The target is the addiction module toxin RelE from an unclassified Sphingomonas.

Target sequence: MPGLIWTASALRDLADLDTYLIEQDAGSSAVRILDSVSAAAGRLCEYPGIGRSLGENVRVWRVFGTPYVLLYTIEQEEVAIVRVLHERRNWRDDGFSRA

Starting nanobody, numbered sequentially along the chain: QVQLVESGGGLVQAGGSLTLSCVASGRTSSLRTMGWFRQAPGKEREFVAAIILVLGVTNYADSVKGRFTISRDDAKNTVYLQMNSLKPEETAVYYCAASRRIPNLKSPSDVDYWGQGTQVTVSS

Co-folded model of the target and the binder:
């Protein structure tokens, strides 16, 4: 199976997401979402090509049951999670449009 | 409330190995990160290693990289620190530490819960 790497950017995204949910008094949701994110990343190691291509070697995969997506790359049997984004919030904040 | 209990400390010859264990009990579902700090006599507690529990992502102090390995039990209530090629200057009390937040444990101010510590003595 491909190896799994979490980039510094992805870890920062997770820390921010966790902090946000805890501050909104949604600590149990934070645990569930983190578990779902971990499981989704594991799925990408089994099936790296299942995410939709965004160009420039970047793919996106929706974390089932959550409003979050994983942006990732595949290089030499490594899946690198680059970002963990809220699908609606990042459109507004970053000016990104999901294709 | 979380309690952390360390074990595995002791006396070892320079170049030897030890494995430390830390068992968490209580409201452990709130924990995000566990790790180890150490304190030599007359010094401040310093970061050694940490693991983000749900992801298994590890981080190490530069001084121990390649010699120490942090790992977790699949049940996520226990973490281990395998210490190889021990040096006399690594003589210290080793503390298990835990945080309710994902940022890697890098400073004592990041820690929500401390263990009581276990003595590691490395003789020359």
């Amino acid at each position: 199976m491909p190896g799994l790497i979490w980039t510094a950017s992805a870890l920062r995204d997770l820390a921010d997401l966790d902090t946000y949910l805890i501050e909104q008094d949604a600590g149990s949701s934070a645990v569930r979402i983190l578990d779902s994110v971990s499981a989704a990343a594991g799925r990408l190691c089994e099936y790296p090509g299942i995410g939709r291509s965004l160009g420039e070697n970047v793919r996106v995969w929706r974390v089932f049951g959550t409003p979050y997506v994983l942006l990732y790359t595949i290089e030499q049997e490594e899946v690198a999670i680059v970002r963990v984004l809220h699908e609606r919030r990042n459109w507004r904040d970053d000016g990104f449009s999901r294709a | 409330q979380v309690q952390l209990v360390e074990s595995g400390g002791g006396l070892v010859q320079a170049g030897g190995s030890l494995t430390l264990s830390c068992v968490a009990s209580g409201r452990t579902s709130s924990l995000r990160t566990m790790g180890w700090f150490r304190q030599a006599p007359g010094k401040e507690r310093e970061f050694v290693a940490a693991i983000i529990l749900v992801l298994g992502v590890t981080n190490y102090a530069d001084s121990v990289k390649g010699r120490f390995t942090i790992s977790r039990d699949d049940a996520k209530n226990t973490v281990y620190l395998q210490m190889n090629s021990l040096k006399p200057e690594e003589t210290a009390v080793y503390y298990c530490a835990a945080s309710r937040r994902i940022p890697n444990l890098k400073s004592p101010s990041d820690v929500d819960y401390w263990g009581q510590g276990t003595q590691v003595t490395v003789s020359s």

All structures and outcomes here are computed predictions, and none has been measured in an experiment.

## Mutant 1: position 57

Problem: What happens when the binder's Val57, in CDR2, is changed to Gly?

Solution: Predicted affinity decreases. Val57 rests against the target's Trp6, whereas glycine has no side chain and makes no lasting contact. Losing this hydrophobic cover for the indole ring is the likely cost. The starting design remains the reference, the best design so far.

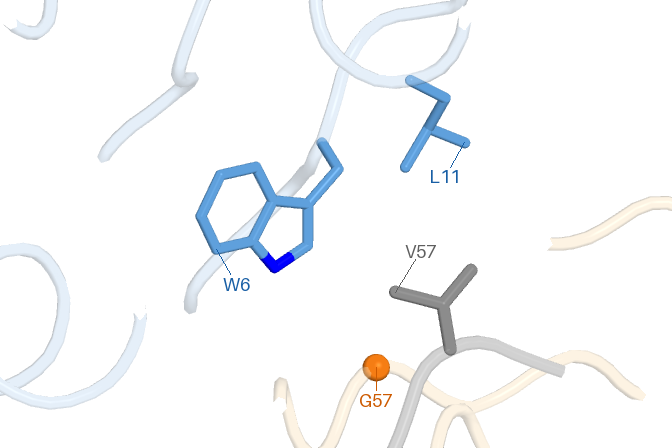
Val57 to Gly near the target's Trp6 and Leu11, with the old side chain in gray, the new residue in orange and target residues in blue. Only one of the repeated predictions is pictured each time, with dashes for its possible hydrogen bonds; the text follows the consensus of the predictions, so the two can differ.

## Mutant 2: position 101

Problem: How does Arg101 to Lys, in the binder's CDR3, affect the design?

Solution: It brings a predicted gain. Both residues are positively charged and neither holds a steady contact with the target, so the contacts do not explain the result. Lys101 joins the reference.

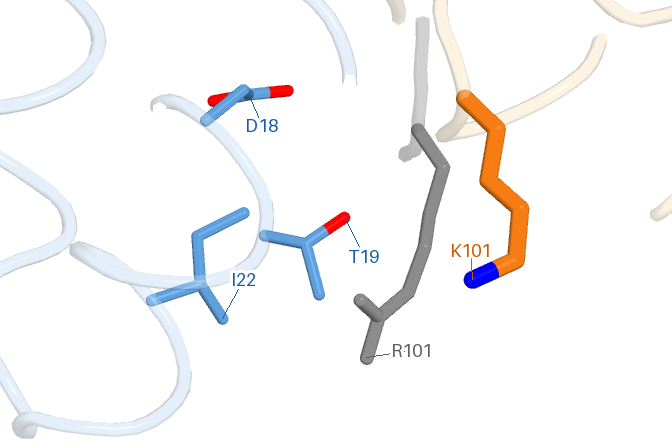
Arg101 to Lys, with the target's Asp18, Thr19 and Ile22.

## Mutant 3: position 100

Problem: What does the same exchange do next door, as Arg100 to Lys?

Solution: Predicted affinity is essentially unchanged. Either side chain only grazes the target's Asp18, and the charge is preserved. The reference keeps Arg100.

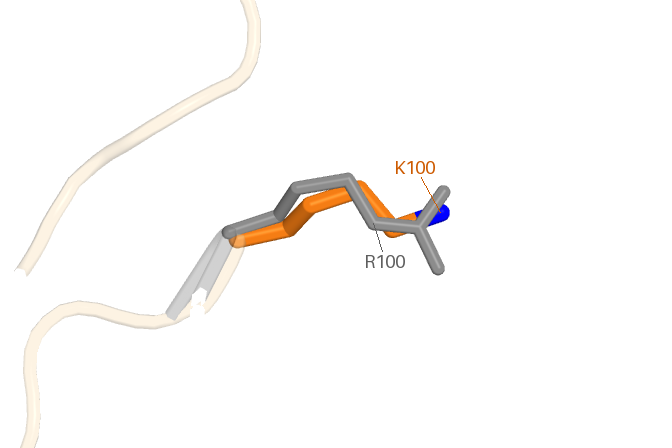
Arg100 to Lys, with no target residue near enough to be drawn.

## Mutant 4: position 32

Problem: What follows from Arg32 to Ile in the binder's CDR1?

Solution: The result is a large predicted loss. Arg32 forms a salt bridge with the target's Asp18 and lies against both that residue and Leu34. With isoleucine, the binder cannot be placed reliably. A short, uncharged side chain cannot pair with the aspartate, which probably removes an anchor. Arg32 stays.

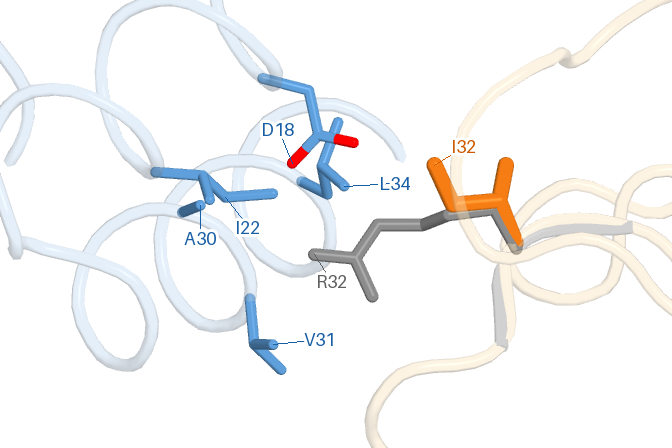
Arg32 to Ile, laid onto the reference pose, with the target's Asp18, Ile22, Ala30, Val31 and Leu34.

## Mutant 5: position 102

Problem: How does the binder respond to Ile102 to Trp in CDR3?

Solution: Predicted affinity decreases sharply. Ile102 nestles among the target's Leu14, Ala15, Asp18 and Leu34, and tryptophan keeps all but Asp18. Elsewhere, the binder's Arg32 loses its packing against Asp18 and Leu34, and its Ile52 leaves the target's Leu11. The bulky ring seems to prop the surfaces apart, so Ile102 is retained.

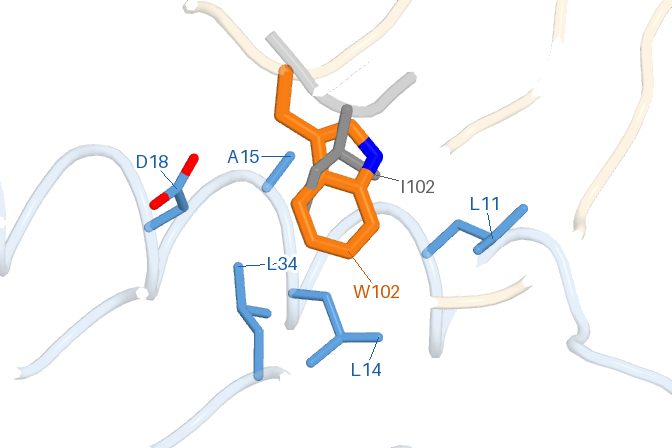
Ile102 to Trp, with the target's Leu11, Leu14, Ala15, Asp18 and Leu34.

## Mutant 6: position 54

Problem: What is the effect of Val54 to Ala in the binder's CDR2?

Solution: Predicted affinity holds about level. Like valine, alanine touches the target's Leu34 and keeps the backbone hydrogen bond to its Ser38, so a small side chain appears sufficient. A new salt bridge between the binder's Lys76 and the target's Asp35 brings no net benefit. Val54 stays.

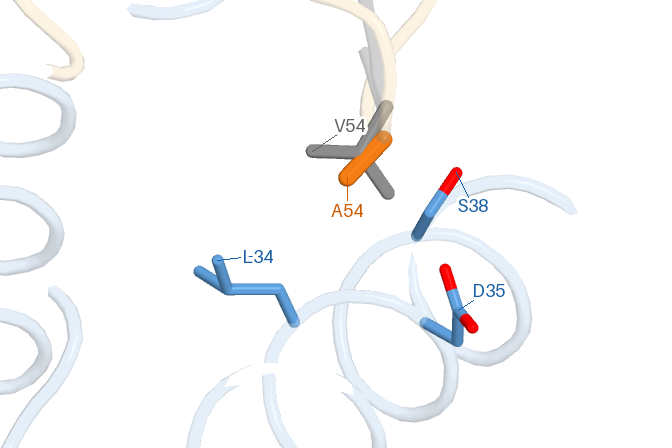
Val54 to Ala, with the target's Leu34, Asp35 and Ser38.

## Mutant 7: positions 32, 52 and 55

Problem: How does a binder with Arg32 to Gly, Ile52 to Leu and Leu55 to Ser fare?

Solution: It suffers a large predicted loss and has no dependable pose. In the reference, Arg32 pairs with the target's Asp18, while in CDR2 Ile52 meets its Leu11 and Leu55 covers its Trp6, Leu14 and Ser38. The mutations remove a charge and alter hydrophobic packing together, so their shares cannot be separated. None is kept.

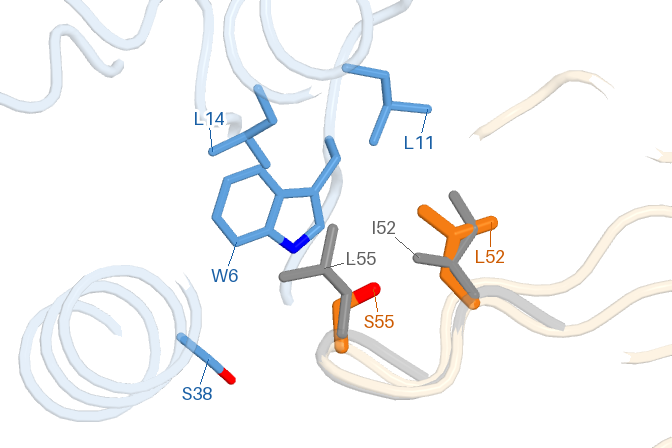
Leu55 to Ser and Ile52 to Leu, laid onto the reference pose, with the target's Trp6, Leu11, Leu14 and Ser38.

## Mutant 8: positions 29, 32 and 100

Problem: What comes of combining Ser29 to Gly, Arg32 to Lys and Arg100 to His in the binder?

Solution: Predicted affinity decreases greatly. Lys32 preserves arginine's contacts, including the salt bridge. Position 29 in CDR1 loses a faint touch on the target's Val31, and position 100 brushes its Ile22 instead of Asp18. The binder's Val57 replaces Ile52 against the target's Leu11, and Ile102 gains a backbone hydrogen bond to Asp18. These modest shifts do not readily explain so large a drop, and the reference stands.

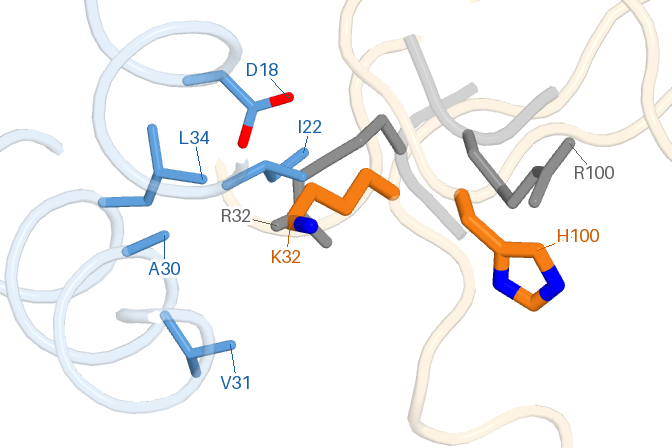
Arg32 to Lys and Arg100 to His, with the target's Asp18, Ile22, Ala30, Val31 and Leu34.

## Mutant 9: positions 32, 52 and 103

Problem: Where do Arg32 to Thr, Ile52 to Arg and Pro103 to His leave the binder?

Solution: They produce a large predicted loss, with no trustworthy placement. Threonine cannot form a salt bridge with the target's Asp18, arginine brings charge to where Ile52 met the target's Leu11, and histidine replaces a CDR3 proline that lay against its Ala15. Any of these could contribute, and all are discarded.

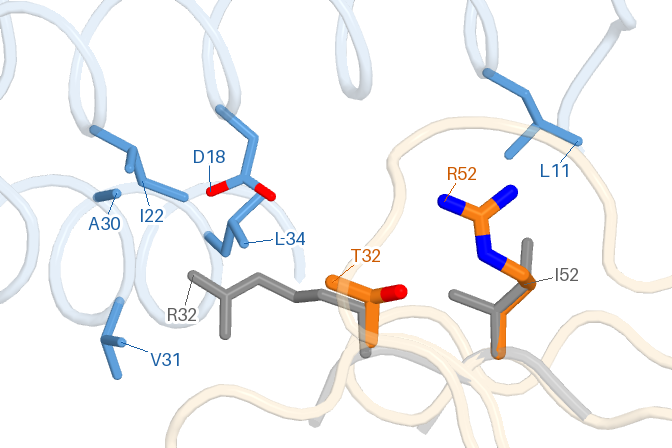
Arg32 to Thr and Ile52 to Arg, laid onto the reference pose, with target residues including Leu11, Asp18 and Leu34.

## Mutant 10: position 52

Problem: What does Ile52 to Thr do to the binder on its own?

Solution: Predicted affinity decreases steeply. Isoleucine sits against the target's Leu11, and threonine makes no stable contact. Threonine is similarly branched but shorter and polar, which suggests that this spot needs hydrophobic reach. Ile52 remains.

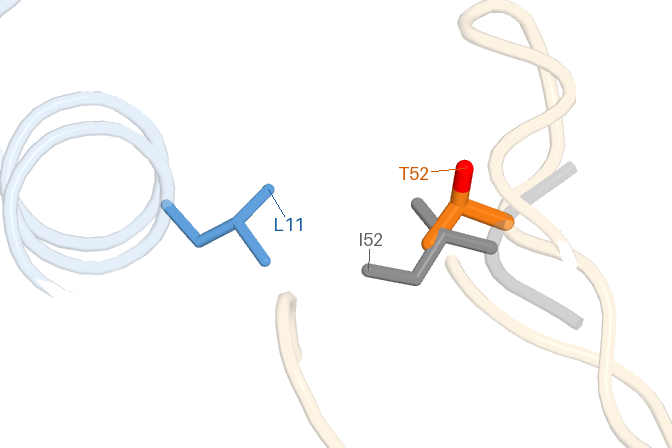
Ile52 to Thr, with the target's Leu11.

## Mutant 11: position 103

Problem: What happens with Pro103 to Ile in the binder's CDR3?

Solution: There is a predicted gain. Proline leans on the target's Ala15, while isoleucine has no persistent target contact, so direct packing does not account for it. Replacing proline might let the loop settle differently. Ile103 is carried forward alongside Lys101.

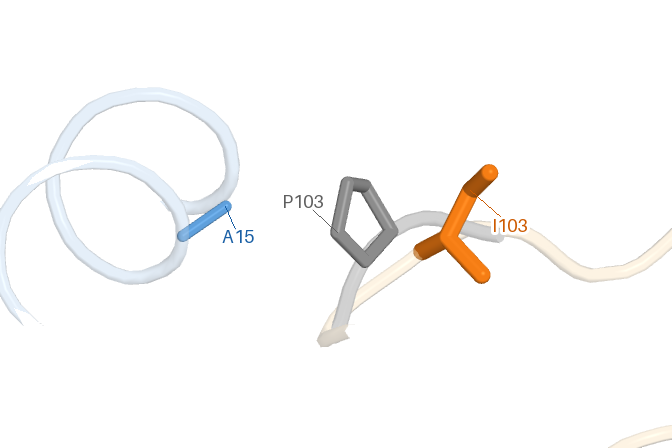
Pro103 to Ile, with the target's Ala15.

## Mutant 12: positions 55, 104 and 110

Problem: How do Leu55 to Val, Asn104 to Thr and Asp110 to Glu act together in the binder?

Solution: Predicted affinity increases. The shorter Val55 keeps the target's Trp6 but gives up its Leu14, and the binder's Val57 now also reaches the target's Leu11. In CDR3, position 104 loses a glancing contact with Leu11, and position 110 has no steady contact before or after. CDR2 may sit more snugly, but no single mutation can be credited. All three enter the reference.

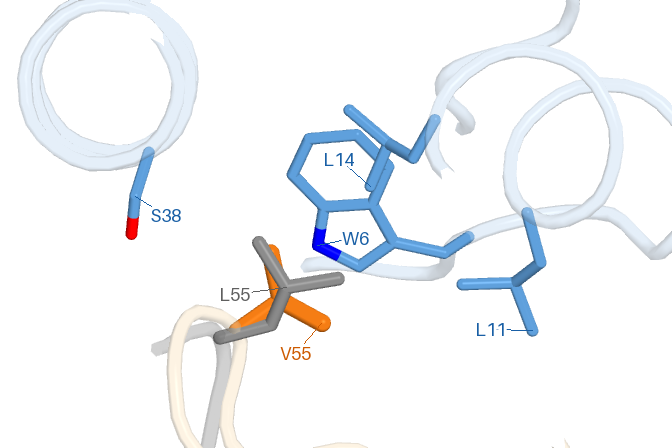
Leu55 to Val, with the target's Trp6, Leu11, Leu14 and Ser38.

## Mutant 13: position 102

Problem: What is the consequence of Ile102 to Lys in the binder?

Solution: A large predicted loss results, and the pose moves. Lysine leaves isoleucine's site among the target's Leu14, Ala15, Asp18 and Leu34, and only skims Asp18 and Ile22. The binder's Arg32 and Ile52 lose their packing, while its Val54, Val55 and Asn59 pick up the target's Asp35, Ser38 and Leu11, respectively. A charged tip probably suits this largely nonpolar site poorly. Ile102 stays.

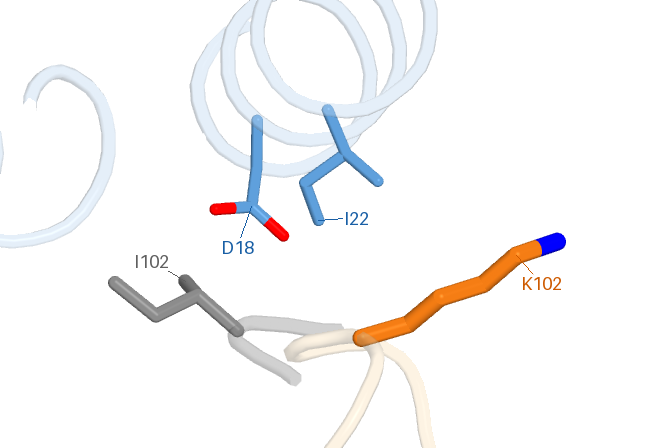
Ile102 to Lys, with the old binder laid onto the new pose and the target's Asp18 and Ile22 drawn.

## Mutant 14: position 54

Problem: How does Val54 to Met change the binder's prospects?

Solution: Predicted affinity decreases. Methionine keeps the contact with the target's Leu34 and the backbone hydrogen bond to its Ser38, and also presses on its Asp35. Since alanine was tolerated, the longer nonpolar chain may be crowding the aspartate. The reference keeps Val54.

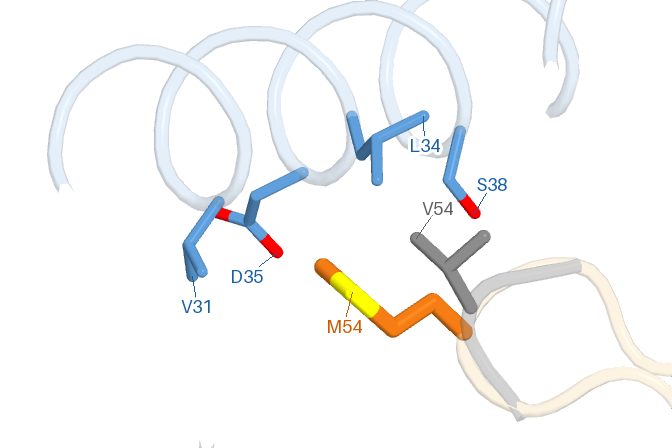
Val54 to Met, with the target's Val31, Leu34, Asp35 and Ser38.

## Mutant 15: position 32

Problem: What does Arg32 to Lys do when it is the binder's only mutation?

Solution: It causes a large predicted loss. Lysine still touches the target's Asp18 and forms the salt bridge, but no longer lies against its Leu34. Mutant 8 kept that contact with lysine and also fared badly, so Leu34 may not be the whole explanation. Arginine's broad, flat guanidinium group probably fits in a way that charge alone cannot replace. Arg32 is retained.

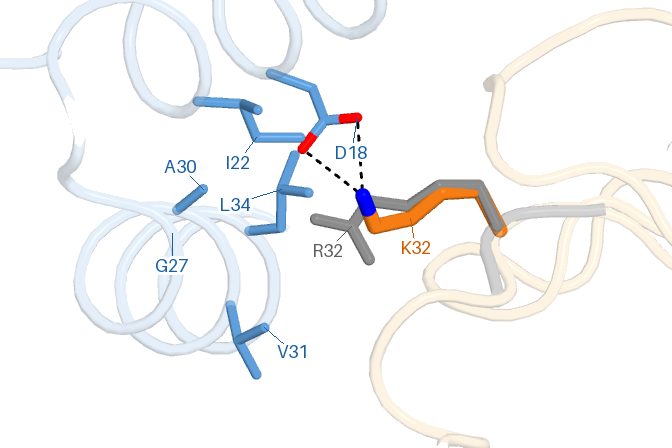
Arg32 to Lys, with target residues including Asp18 and Leu34.

## Mutant 16: positions 55, 103 and 107

Problem: What follows from Val55 to Leu, Ile103 to Ala and Ser107 to Tyr in the binder?

Solution: The combination gives a predicted loss. Leu55 adds the target's Leu14 and Ser38 to the Trp6 contact, but the binder's Val57 loses the target's Leu11 and its Ile102 loses Asp18. CDR3 positions 103 and 107 make no steady contact in either design. Leucine may displace its neighbors, though its effect is not isolated. The reference is unchanged.

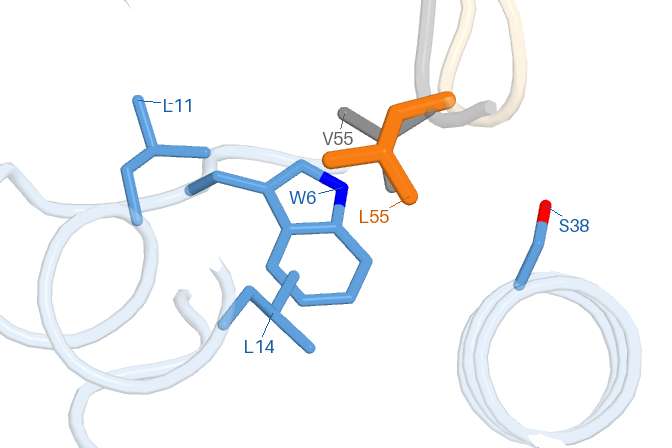
Val55 to Leu, with the target's Trp6, Leu11, Leu14 and Ser38.

## Mutant 17: positions 32, 55 and 102

Problem: How does the binder do with Arg32 to Thr, Val55 to Ile and Ile102 to Phe?

Solution: Predicted affinity decreases heavily, and the pose is uncertain. The charge facing the target's Asp18 is gone, the side chain at its Trp6 is larger, and an aromatic ring replaces the isoleucine between its Leu14 and Leu34. Earlier single mutants make positions 32 and 102 plausible causes. Nothing is carried forward.

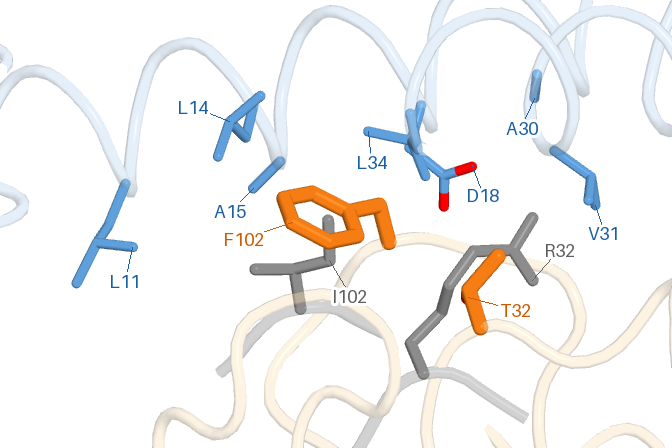
Ile102 to Phe and Arg32 to Thr, with target residues including Leu14, Ala15, Asp18 and Leu34.

## Mutant 18: positions 32, 57 and 102

Problem: What do Arg32 to Gln, Val57 to Tyr and Ile102 to Ser do to the binder?

Solution: They lead to a large predicted loss, with no reliable docking position. Neutral glutamine cannot form a salt bridge with the target's Asp18, tyrosine adds bulk where valine met its Trp6 and Leu11, and serine offers little to its Leu14 and Leu34. The individual effects are unresolved, and the reference stands.

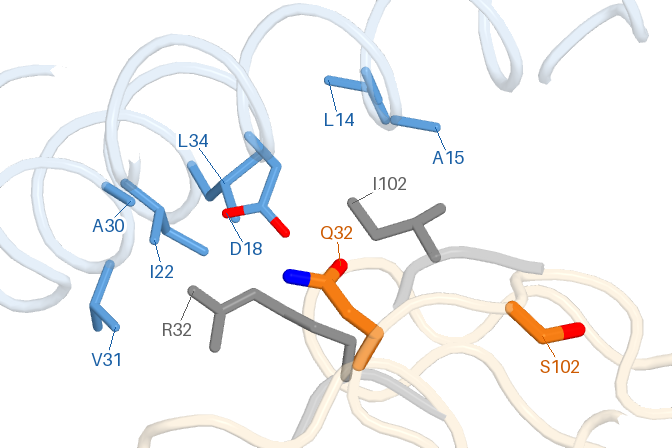
Arg32 to Gln and Ile102 to Ser, laid onto the reference pose, with target residues including Leu14, Ala15, Asp18 and Leu34.

## The overall best design

Mutant 12 is the best design, with a large predicted gain over the start and a confidently modelled interface. It carries Leu55 to Val, Arg101 to Lys, Pro103 to Ile, Asn104 to Thr and Asp110 to Glu.

Final sequence: QVQLVESGGGLVQAGGSLTLSCVASGRTSSLRTMGWFRQAPGKEREFVAAIILVVGVTNYADSVKGRFTISRDDAKNTVYLQMNSLKPEETAVYYCAASRKIITLKSPSEVDYWGQGTQVTVSS

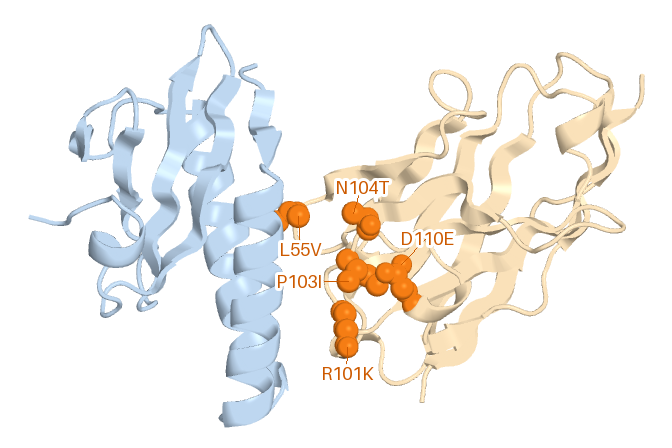
The final complex, with the target in pale blue, the binder in pale orange and the side chains that differ from the start as orange spheres.

## What this target wants

The predictions favor arginine at binder position 32, paired with the target's Asp18 and lying against its Leu34. They also favor isoleucine at 102, among the target's Leu14, Ala15, Asp18 and Leu34, and isoleucine at 52, against its Leu11. Every mutant that changes one of these positions shows a large predicted loss.

In the rest of CDR2, compact nonpolar side chains do best. Valine or alanine at 54 meets the target's Leu34 while the backbone hydrogen bonds to its Ser38. Val57 covers the target's Trp6 and Leu11, and Val55 also meets Trp6, though it was only tested alongside other mutations. In CDR3, Lys101 and Ile103 are favored without steady target contacts.

The predictions argue against replacing Arg32, even with lysine, and against a bulky or charged residue at 102, a small polar one at 52, a long one at 54 or glycine at 57. Extra contacts alone do not ensure a predicted gain, and the fit of the central side chains appears to matter more.